# Reading the interface between a minibinder and YtxJ

A tryptophan sits on a loop of YtxJ, a bacillithiol system redox-active protein from Paenibacillus, in a site it shares with histidines, valines, serines, a cysteine and a glutamate. This is the target of a 93-residue minibinder that faces it with two helices. All the structures and binding effects described here come from computation, and none has been measured.

Target sequence: MKHPMPLVTIKQWEEALTGSAGLPVLVFKHSSLCSVSSGAYDELAAWLEDAVTLSLSCFVVDVVEYSAVSQAIAASVGIRHESPQTLFIENGIVTWHASHWSITYSALEDHLGNHCEK

Starting binder: GELLRMLRREKDLLEAADYELVSDAEAIREELVIVKERLRRAGGGEAADAARAEIAQLERDLAEFLRLIPRVRAVLPIVRAAYEEERGRSENQ

Predicted structure:
Amino acid sequence: MKHPMPLVTIKQWEEALTGSAGLPVLVFKHSSLCSVSSGAYDELAAWLEDAVTLSLSCFVVDVVEYSAVSQAIAASVGIRHESPQTLFIENGIVTWHASHWSITYSALEDHLGNHCEK
Amino acid sequence: GELLRMLRREKDLLEAADYELVSDAEAIREELVIVKERLRRAGGGEAADAARAEIAQLERDLAEFLRLIPRVRAVLPIVRAAYEEERGRSENQ
């Protein structure tokens, strides 16, 4: 699975968060209105595409279209909302996050490379 | 009914767009301060060329947001007013 799954309901988010006890979850907060967010998404997509095997589930939320879901994420994990933002969640806890220009292929590889086989 | 739900969704989308555009513009302004200082310290060479390219891209991104924010803010009060009027009409039926 090389494409993030969209989160469009709060129930989907709650299921992802609960599921992070079994398999880590990567959430990308995205706005297609913004070239910074599109650039960050391209970095994530390239990193995912290079993987032969991923040991994580990857999700995307459109922070404008599904603002209620985006707000629920920030409230659940206690990380200030930013966009673009990626959140890595293990057993219900954010163990790494990055925002704006910090979301790069290199950052994903440095922090999450052990969840990605090439 | 259907009109009320459409107006509510349009209102919610414009409110989210306003929030995100303003937040993004603020983040770009903060990043510009950082990159301009990096350019000043670099003096020349590849590091200075990279910083200049980053500044140019950030300035284009900022200009786009500054164009979009007033468009959203021009429409939002019109949609809010339409939503409130339709909500009142639905309650009175």

Each design makes replacements in the baseline, the best binder so far, and is compared with it.

## The rim of the interface

E64R reverses the charge of the binder's Glu64, on helix 2, which grazes the target's Leu33. Does it favour binding or disfavour it? The prediction strongly disfavours it. No reliable bound arrangement emerges, a loss that so light a contact does not explain.

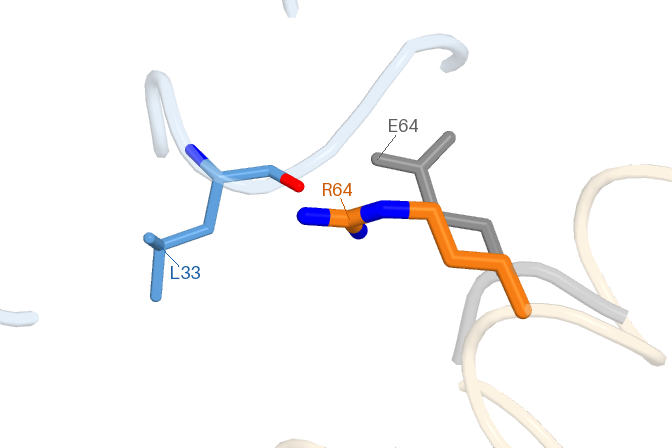
E64R near target Leu33, overlaid on the earlier pose, with the old side chain gray, the new one orange and the target blue. Throughout, dashed lines are the polar contacts of just the one model drawn; the text goes by what most predictions agree on, which may be fewer bonds.

Y19Q replaces a helix 1 tyrosine that brushes the target's His81. Does this design retain, exceed or fall short of the baseline's binding? It is predicted to fall far short, and cannot be placed with confidence. The ring may support the binder in ways its contacts do not reveal.

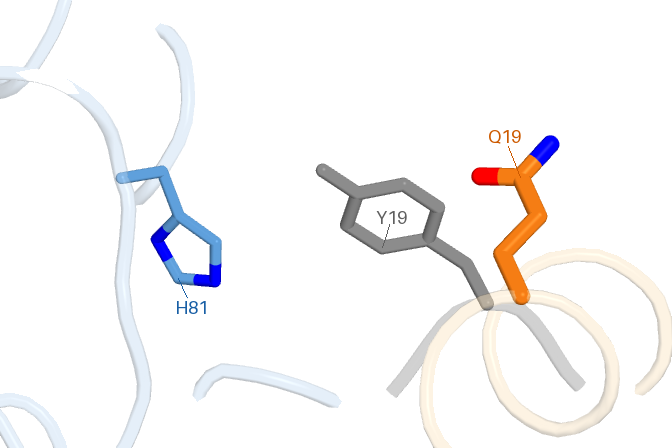
Y19Q near target His81, overlaid on the earlier pose.

## Along the binding face

On helix 1, A27V enlarges an alanine resting on the target's His100, and E31D shortens a glutamate lying against its Trp101. Is the pair an improvement or a regression? A regression in computed binding, with no dependable pose. Valine and aspartate both suit helices less well than the residues they replace, so either could be responsible.

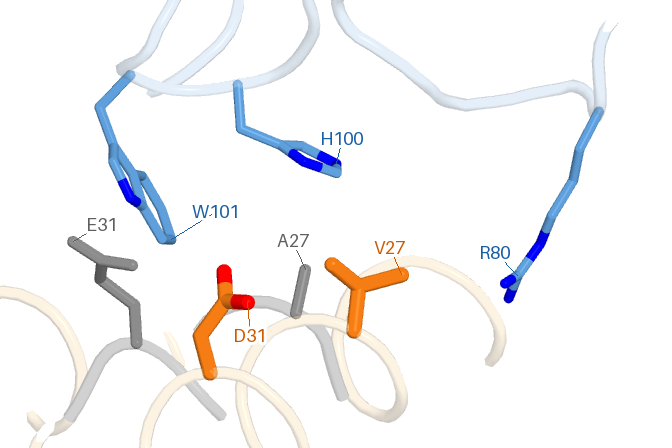
A27V and E31D with target Arg80, His100 and Trp101.

R9L removes helix 1's salt bridge to the target's Glu65, while A27I replaces the alanine against its His100. Should we expect this design to keep, gain or lose binding? It is likely to lose a great deal, and its placement is uncertain. Leucine cannot pair with a charge and isoleucine may crowd the histidine, but the effects cannot be separated.

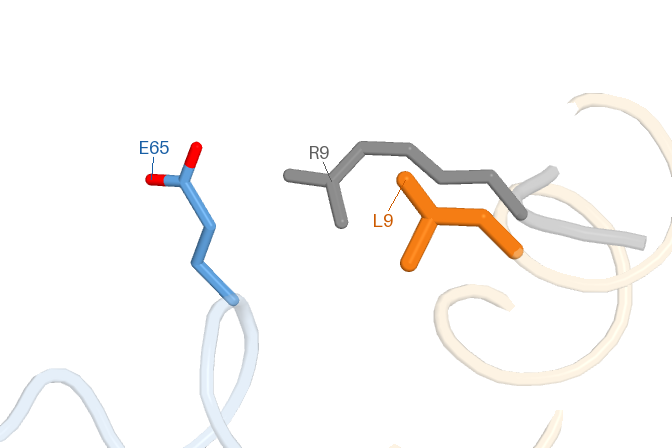
R9L near target Glu65, overlaid on the earlier pose.

A17Q lengthens a helix 1 alanine that skims the target's Leu33 and Val64, and D61T replaces a helix 2 aspartate hydrogen-bonded to its Ser35. Should these go into affinity maturation? No; they are predicted to undermine binding. No convincing complex forms, perhaps because of crowding, a lost hydrogen bond or both.

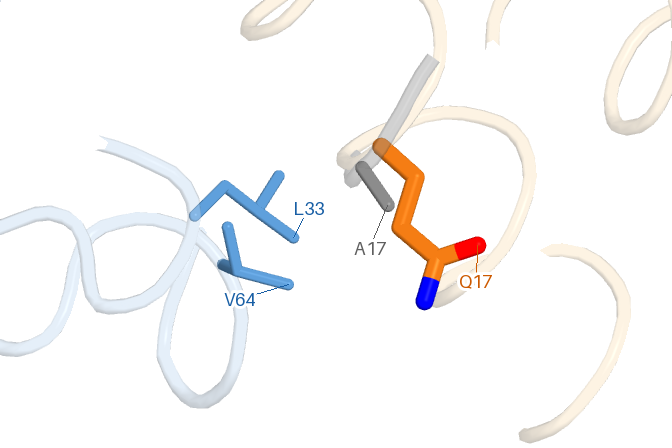
A17Q with target Leu33 and Val64.

## The tryptophan loop and the valine patch

E31R reverses the charge of the binder glutamate lying against the target's Trp101. Does this design outperform the baseline? Yes, by a wide predicted margin, and E31R is carried forward. The binder's Arg31 rests on the same tryptophan. A plausible reason for the gain is cation–π attraction, in which the electron-rich face of a ring draws in a positive group.

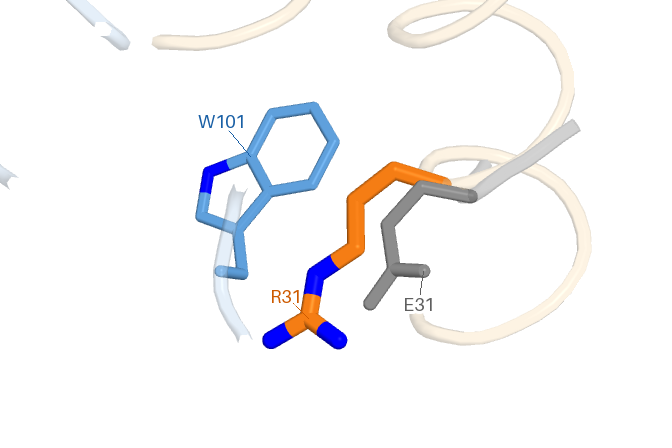
E31R beside target Trp101.

A17E replaces the binder's Ala17, now in light contact with the target's Val64. Is binding favoured or disfavoured? Heavily disfavoured, the prediction says, with no trustworthy pose. Together with the design containing A17Q, this suggests that a long polar side chain fits poorly beside the nonpolar valine.

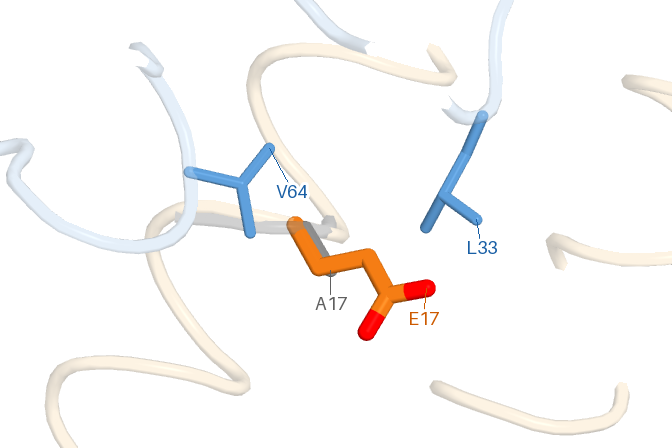
A17E with target Leu33 and Val64.

R31V puts a short, branched residue in place of the binder arginine on the target's Trp101. Does it match, exceed or fall short of the baseline? Its modelled binding falls far short, and its position on the target is unresolved. Hydrophobicity alone seems a poor substitute for arginine's reach and charge.

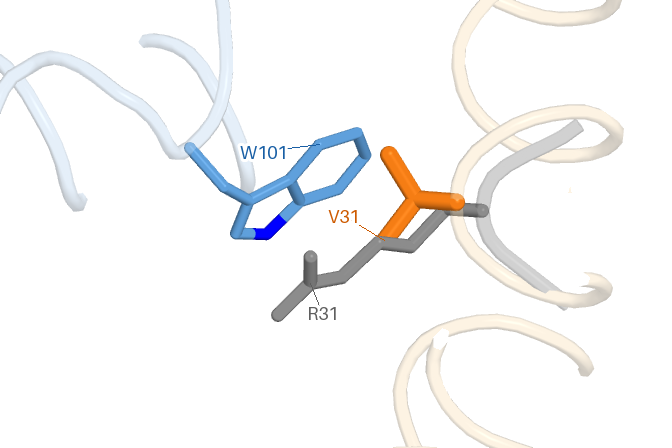
R31V beside target Trp101.

Y19F removes the hydroxyl from the binder tyrosine near the target's His81, and R31K exchanges the arginine on its Trp101 for lysine. Do these conservative replacements bring an improvement or a regression? A large predicted regression.

The binder's Phe19 still brushes the histidine, but Lys31 makes no lasting contact. Its Ala27 leaves target His100, its Asp61 switches hydrogen-bond partner from target Ser35 to Trp101, and its Glu20 gains a hydrogen bond to target Ser83. Arginine's flat end group may matter as well as its charge, although Y19F could share the blame.

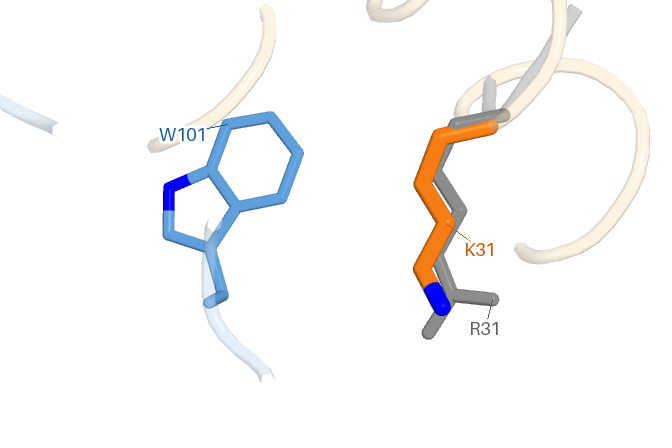
R31K beside target Trp101, with the old binder overlaid on the new pose.

S23Q changes a helix 1 serine with no regular target partner, while R31E returns the arginine on the target's Trp101 to glutamate. Is binding expected to hold, rise or fall? It is expected to fall sharply. The binder's Gln23 finds no partner either, its Glu31 lies against the tryptophan, and the pose shifts. Losing arginine probably explains much of this, given the effect of E31R alone.

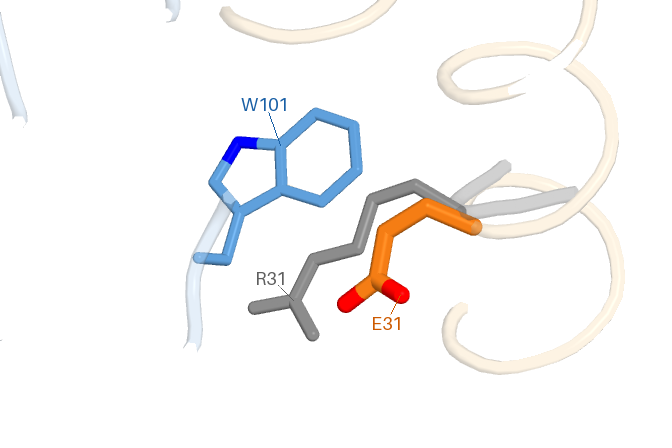
R31E beside target Trp101.

## Polar contacts and their surroundings

R9K alters the binder's salt bridge to target Glu65, and D61I replaces the aspartate hydrogen-bonded to target Ser35. Do they belong in an affinity-maturation round? No; computed binding weakens. The binder's Lys9 keeps the bridge and its Glu20 gains a hydrogen bond to target Ser83, but the isoleucine only grazes target Ser35. Its side chain cannot hydrogen-bond, making it the likelier, though unproven, cause.

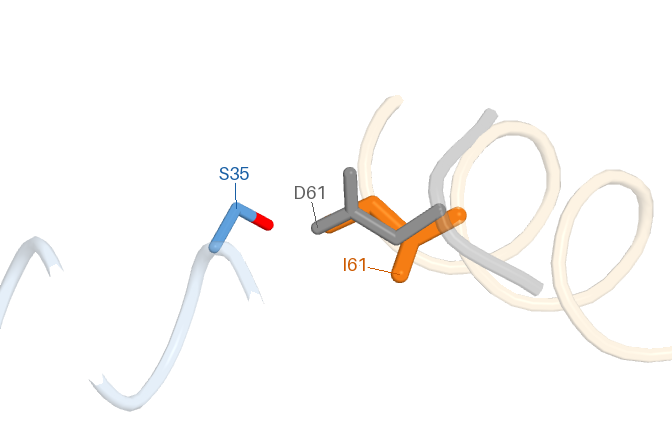
D61I beside target Ser35.

M6I replaces a methionine early in helix 1 that has no persistent contact with the target. Does it outperform the baseline? No, the two are predicted to bind alike, and the methionine stays. Isoleucine also remains clear of the target, which probably explains the tolerance.

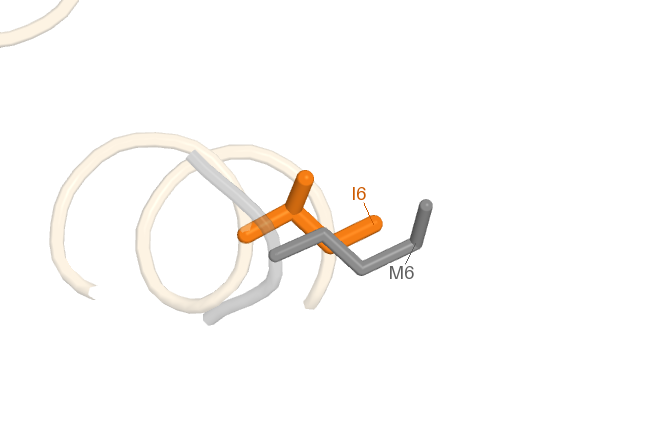
M6I, with no target residue close enough to draw.

R9W and F65W put tryptophans in place of the binder arginine paired with target Glu65 and the helix 2 phenylalanine resting on target Cys34. Do the larger rings favour binding or disfavour it? They are predicted to disfavour it severely, leaving no credible pose. The lost charge pair, the added bulk or both could be at fault.

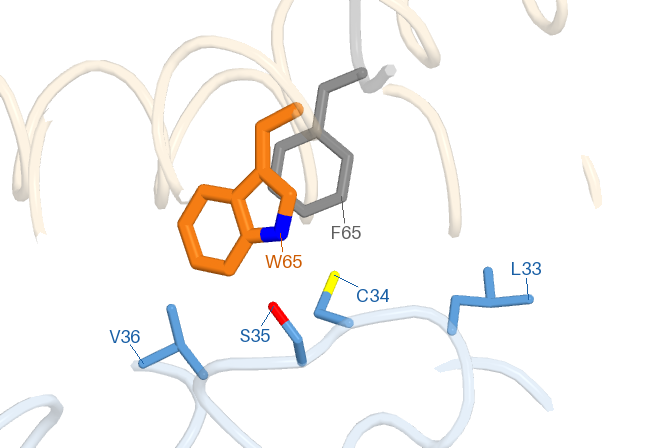
F65W with target Leu33, Cys34, Ser35 and Val36.

E30R on helix 1 and R87K on helix 2 change residues that do not consistently meet the target. Does this design retain, exceed or fall short of the baseline's binding? It roughly retains it in the prediction, and neither replacement is kept. The new side chains also lack stable target contacts, so even a charge reversal seems to matter little here.

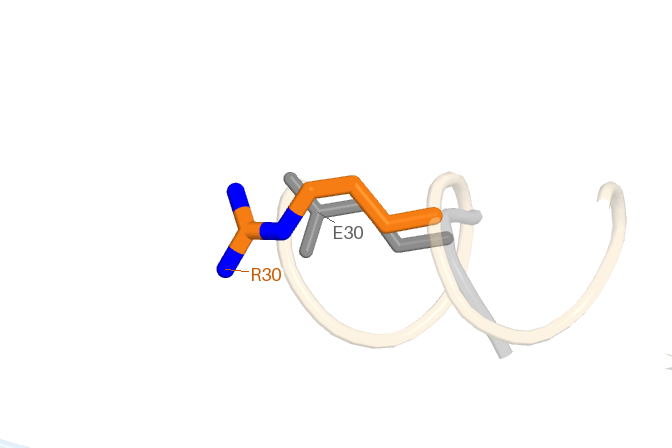
E30R, with no target residue close enough to draw.

## Around the histidines and the tryptophan

E20Y replaces the helix 1 glutamate that nestles against the target's Val63, Val64 and His81 and hydrogen-bonds to that histidine. Is it an improvement or a regression? A steep regression in modelled binding, with no reliable placement. Glutamate offers a slim stem for the valines and a carboxylate for the histidine, a combination that a bulky ring probably cannot reproduce.

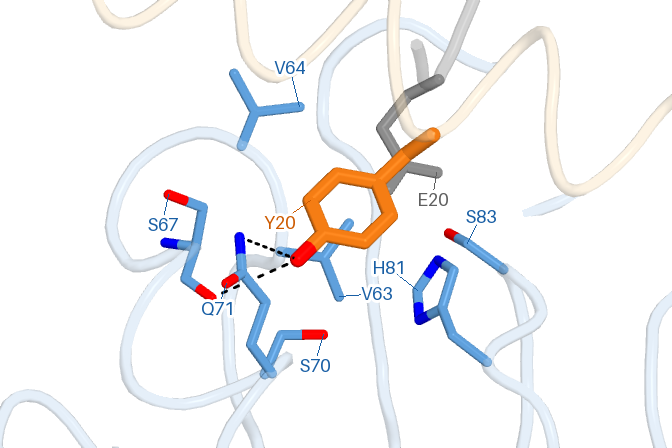
E20Y among target residues including Val63, Val64, His81 and Ser83.

L58I reshapes the helix 2 leucine that leans on the target's Trp101. Would you expect it to keep, gain or lose binding? It is predicted to lose binding. The binder's Ile58 no longer holds contact with the target, perhaps because branching closer to the backbone leaves less bulk out where the ring lies.

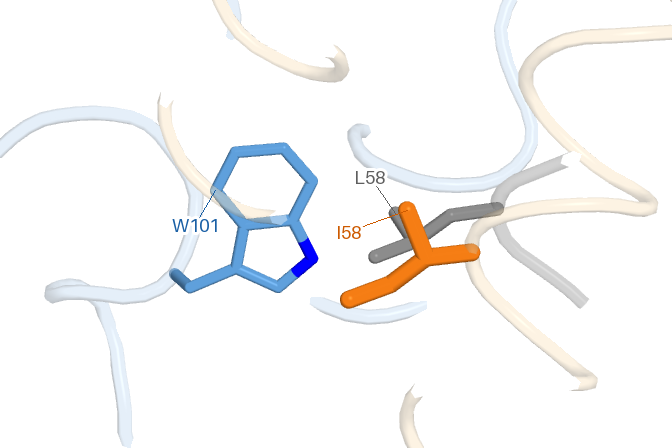
L58I beside target Trp101.

A27M lengthens the binder's Ala27, which in this baseline touches the target's His100 and Trp101. Should it go into affinity maturation? Yes; it is predicted to boost binding, and it joins the baseline. The binder's Met27 keeps both contacts and also reaches target Val36. A flexible, unbranched chain may fit where valine and isoleucine would not, although those were only tried alongside other replacements.

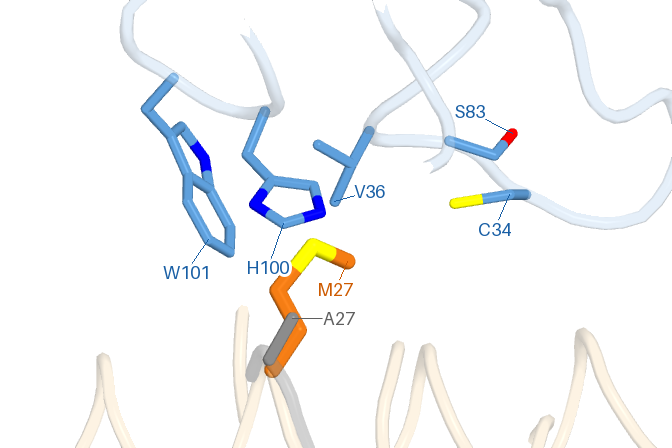
A27M with target Cys34, Val36, Ser83, His100 and Trp101.

## The glutamate and cysteine loops

L13I changes a helix 1 leucine lying against the target's Val64 and Glu65, and F65D puts a small acid in place of the binder phenylalanine on target Cys34. Does this design outperform the baseline? Yes, its predicted binding is far better, and both replacements are kept.

The binder's Ile13 rests only on target Glu65, and its Asp65 just brushes target Leu33. Elsewhere, the target's backbone gains hydrogen bonds: at Glu65 with the binder's Arg9, and at Ser35 and Val36 with the binder's Asp24. Meanwhile, the binder's Met27 and Ile28 stop packing against target Trp101. A small reseating may allow these backbone bonds, but neither replacement can be credited alone.

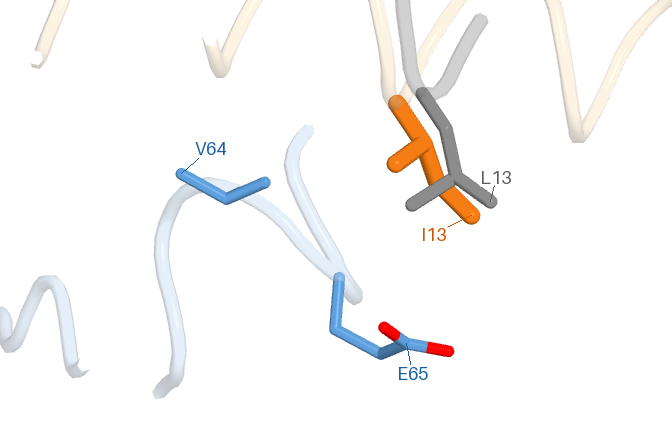
L13I with target Val64 and Glu65.

## The whole interface

The best design overall combines L13I, A27M, E31R and F65D. It has a confidently modelled interface and is predicted to bind far better than the starting binder.

Its sequence: GELLRMLRREKDILEAADYELVSDAEMIRERLVIVKERLRRAGGGEAADAARAEIAQLERDLAEDLRLIPRVRAVLPIVRAAYEEERGRSENQ

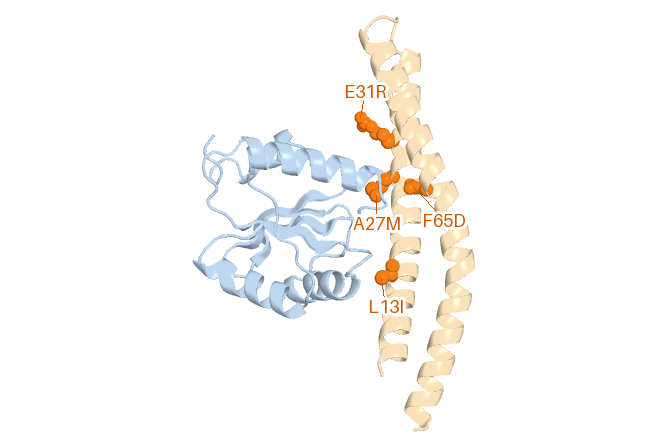
The final complex, with the target pale blue, the binder pale orange and side chains that differ from the start as orange spheres.

What does YtxJ want from a binder? Around the target's Trp101, the predictions favour arginine at binder position 31 and leucine at 58. They also favour methionine at 27, which in the final model lies against target Val36 and His100 while its backbone hydrogen-bonds to the tryptophan.

The favoured polar contacts join the binder's Arg9 to target Glu65, its Glu20 to target His81, its Asp61 to target Ser35, and its Asp24 to the target backbone at Ser35 and Val36. Near target Val64, the binder keeps small alanines at 16 and 17. Its Ile13 and Asp65 are supported only as a pair.

The predictions argue against shortening binder residue 31 or making it acidic, and against tyrosine at 20, isoleucine at 58 or a long polar residue at 17. They also favour keeping the binder's Tyr19 and Glu64, whose light contacts understate how costly replacing them can be.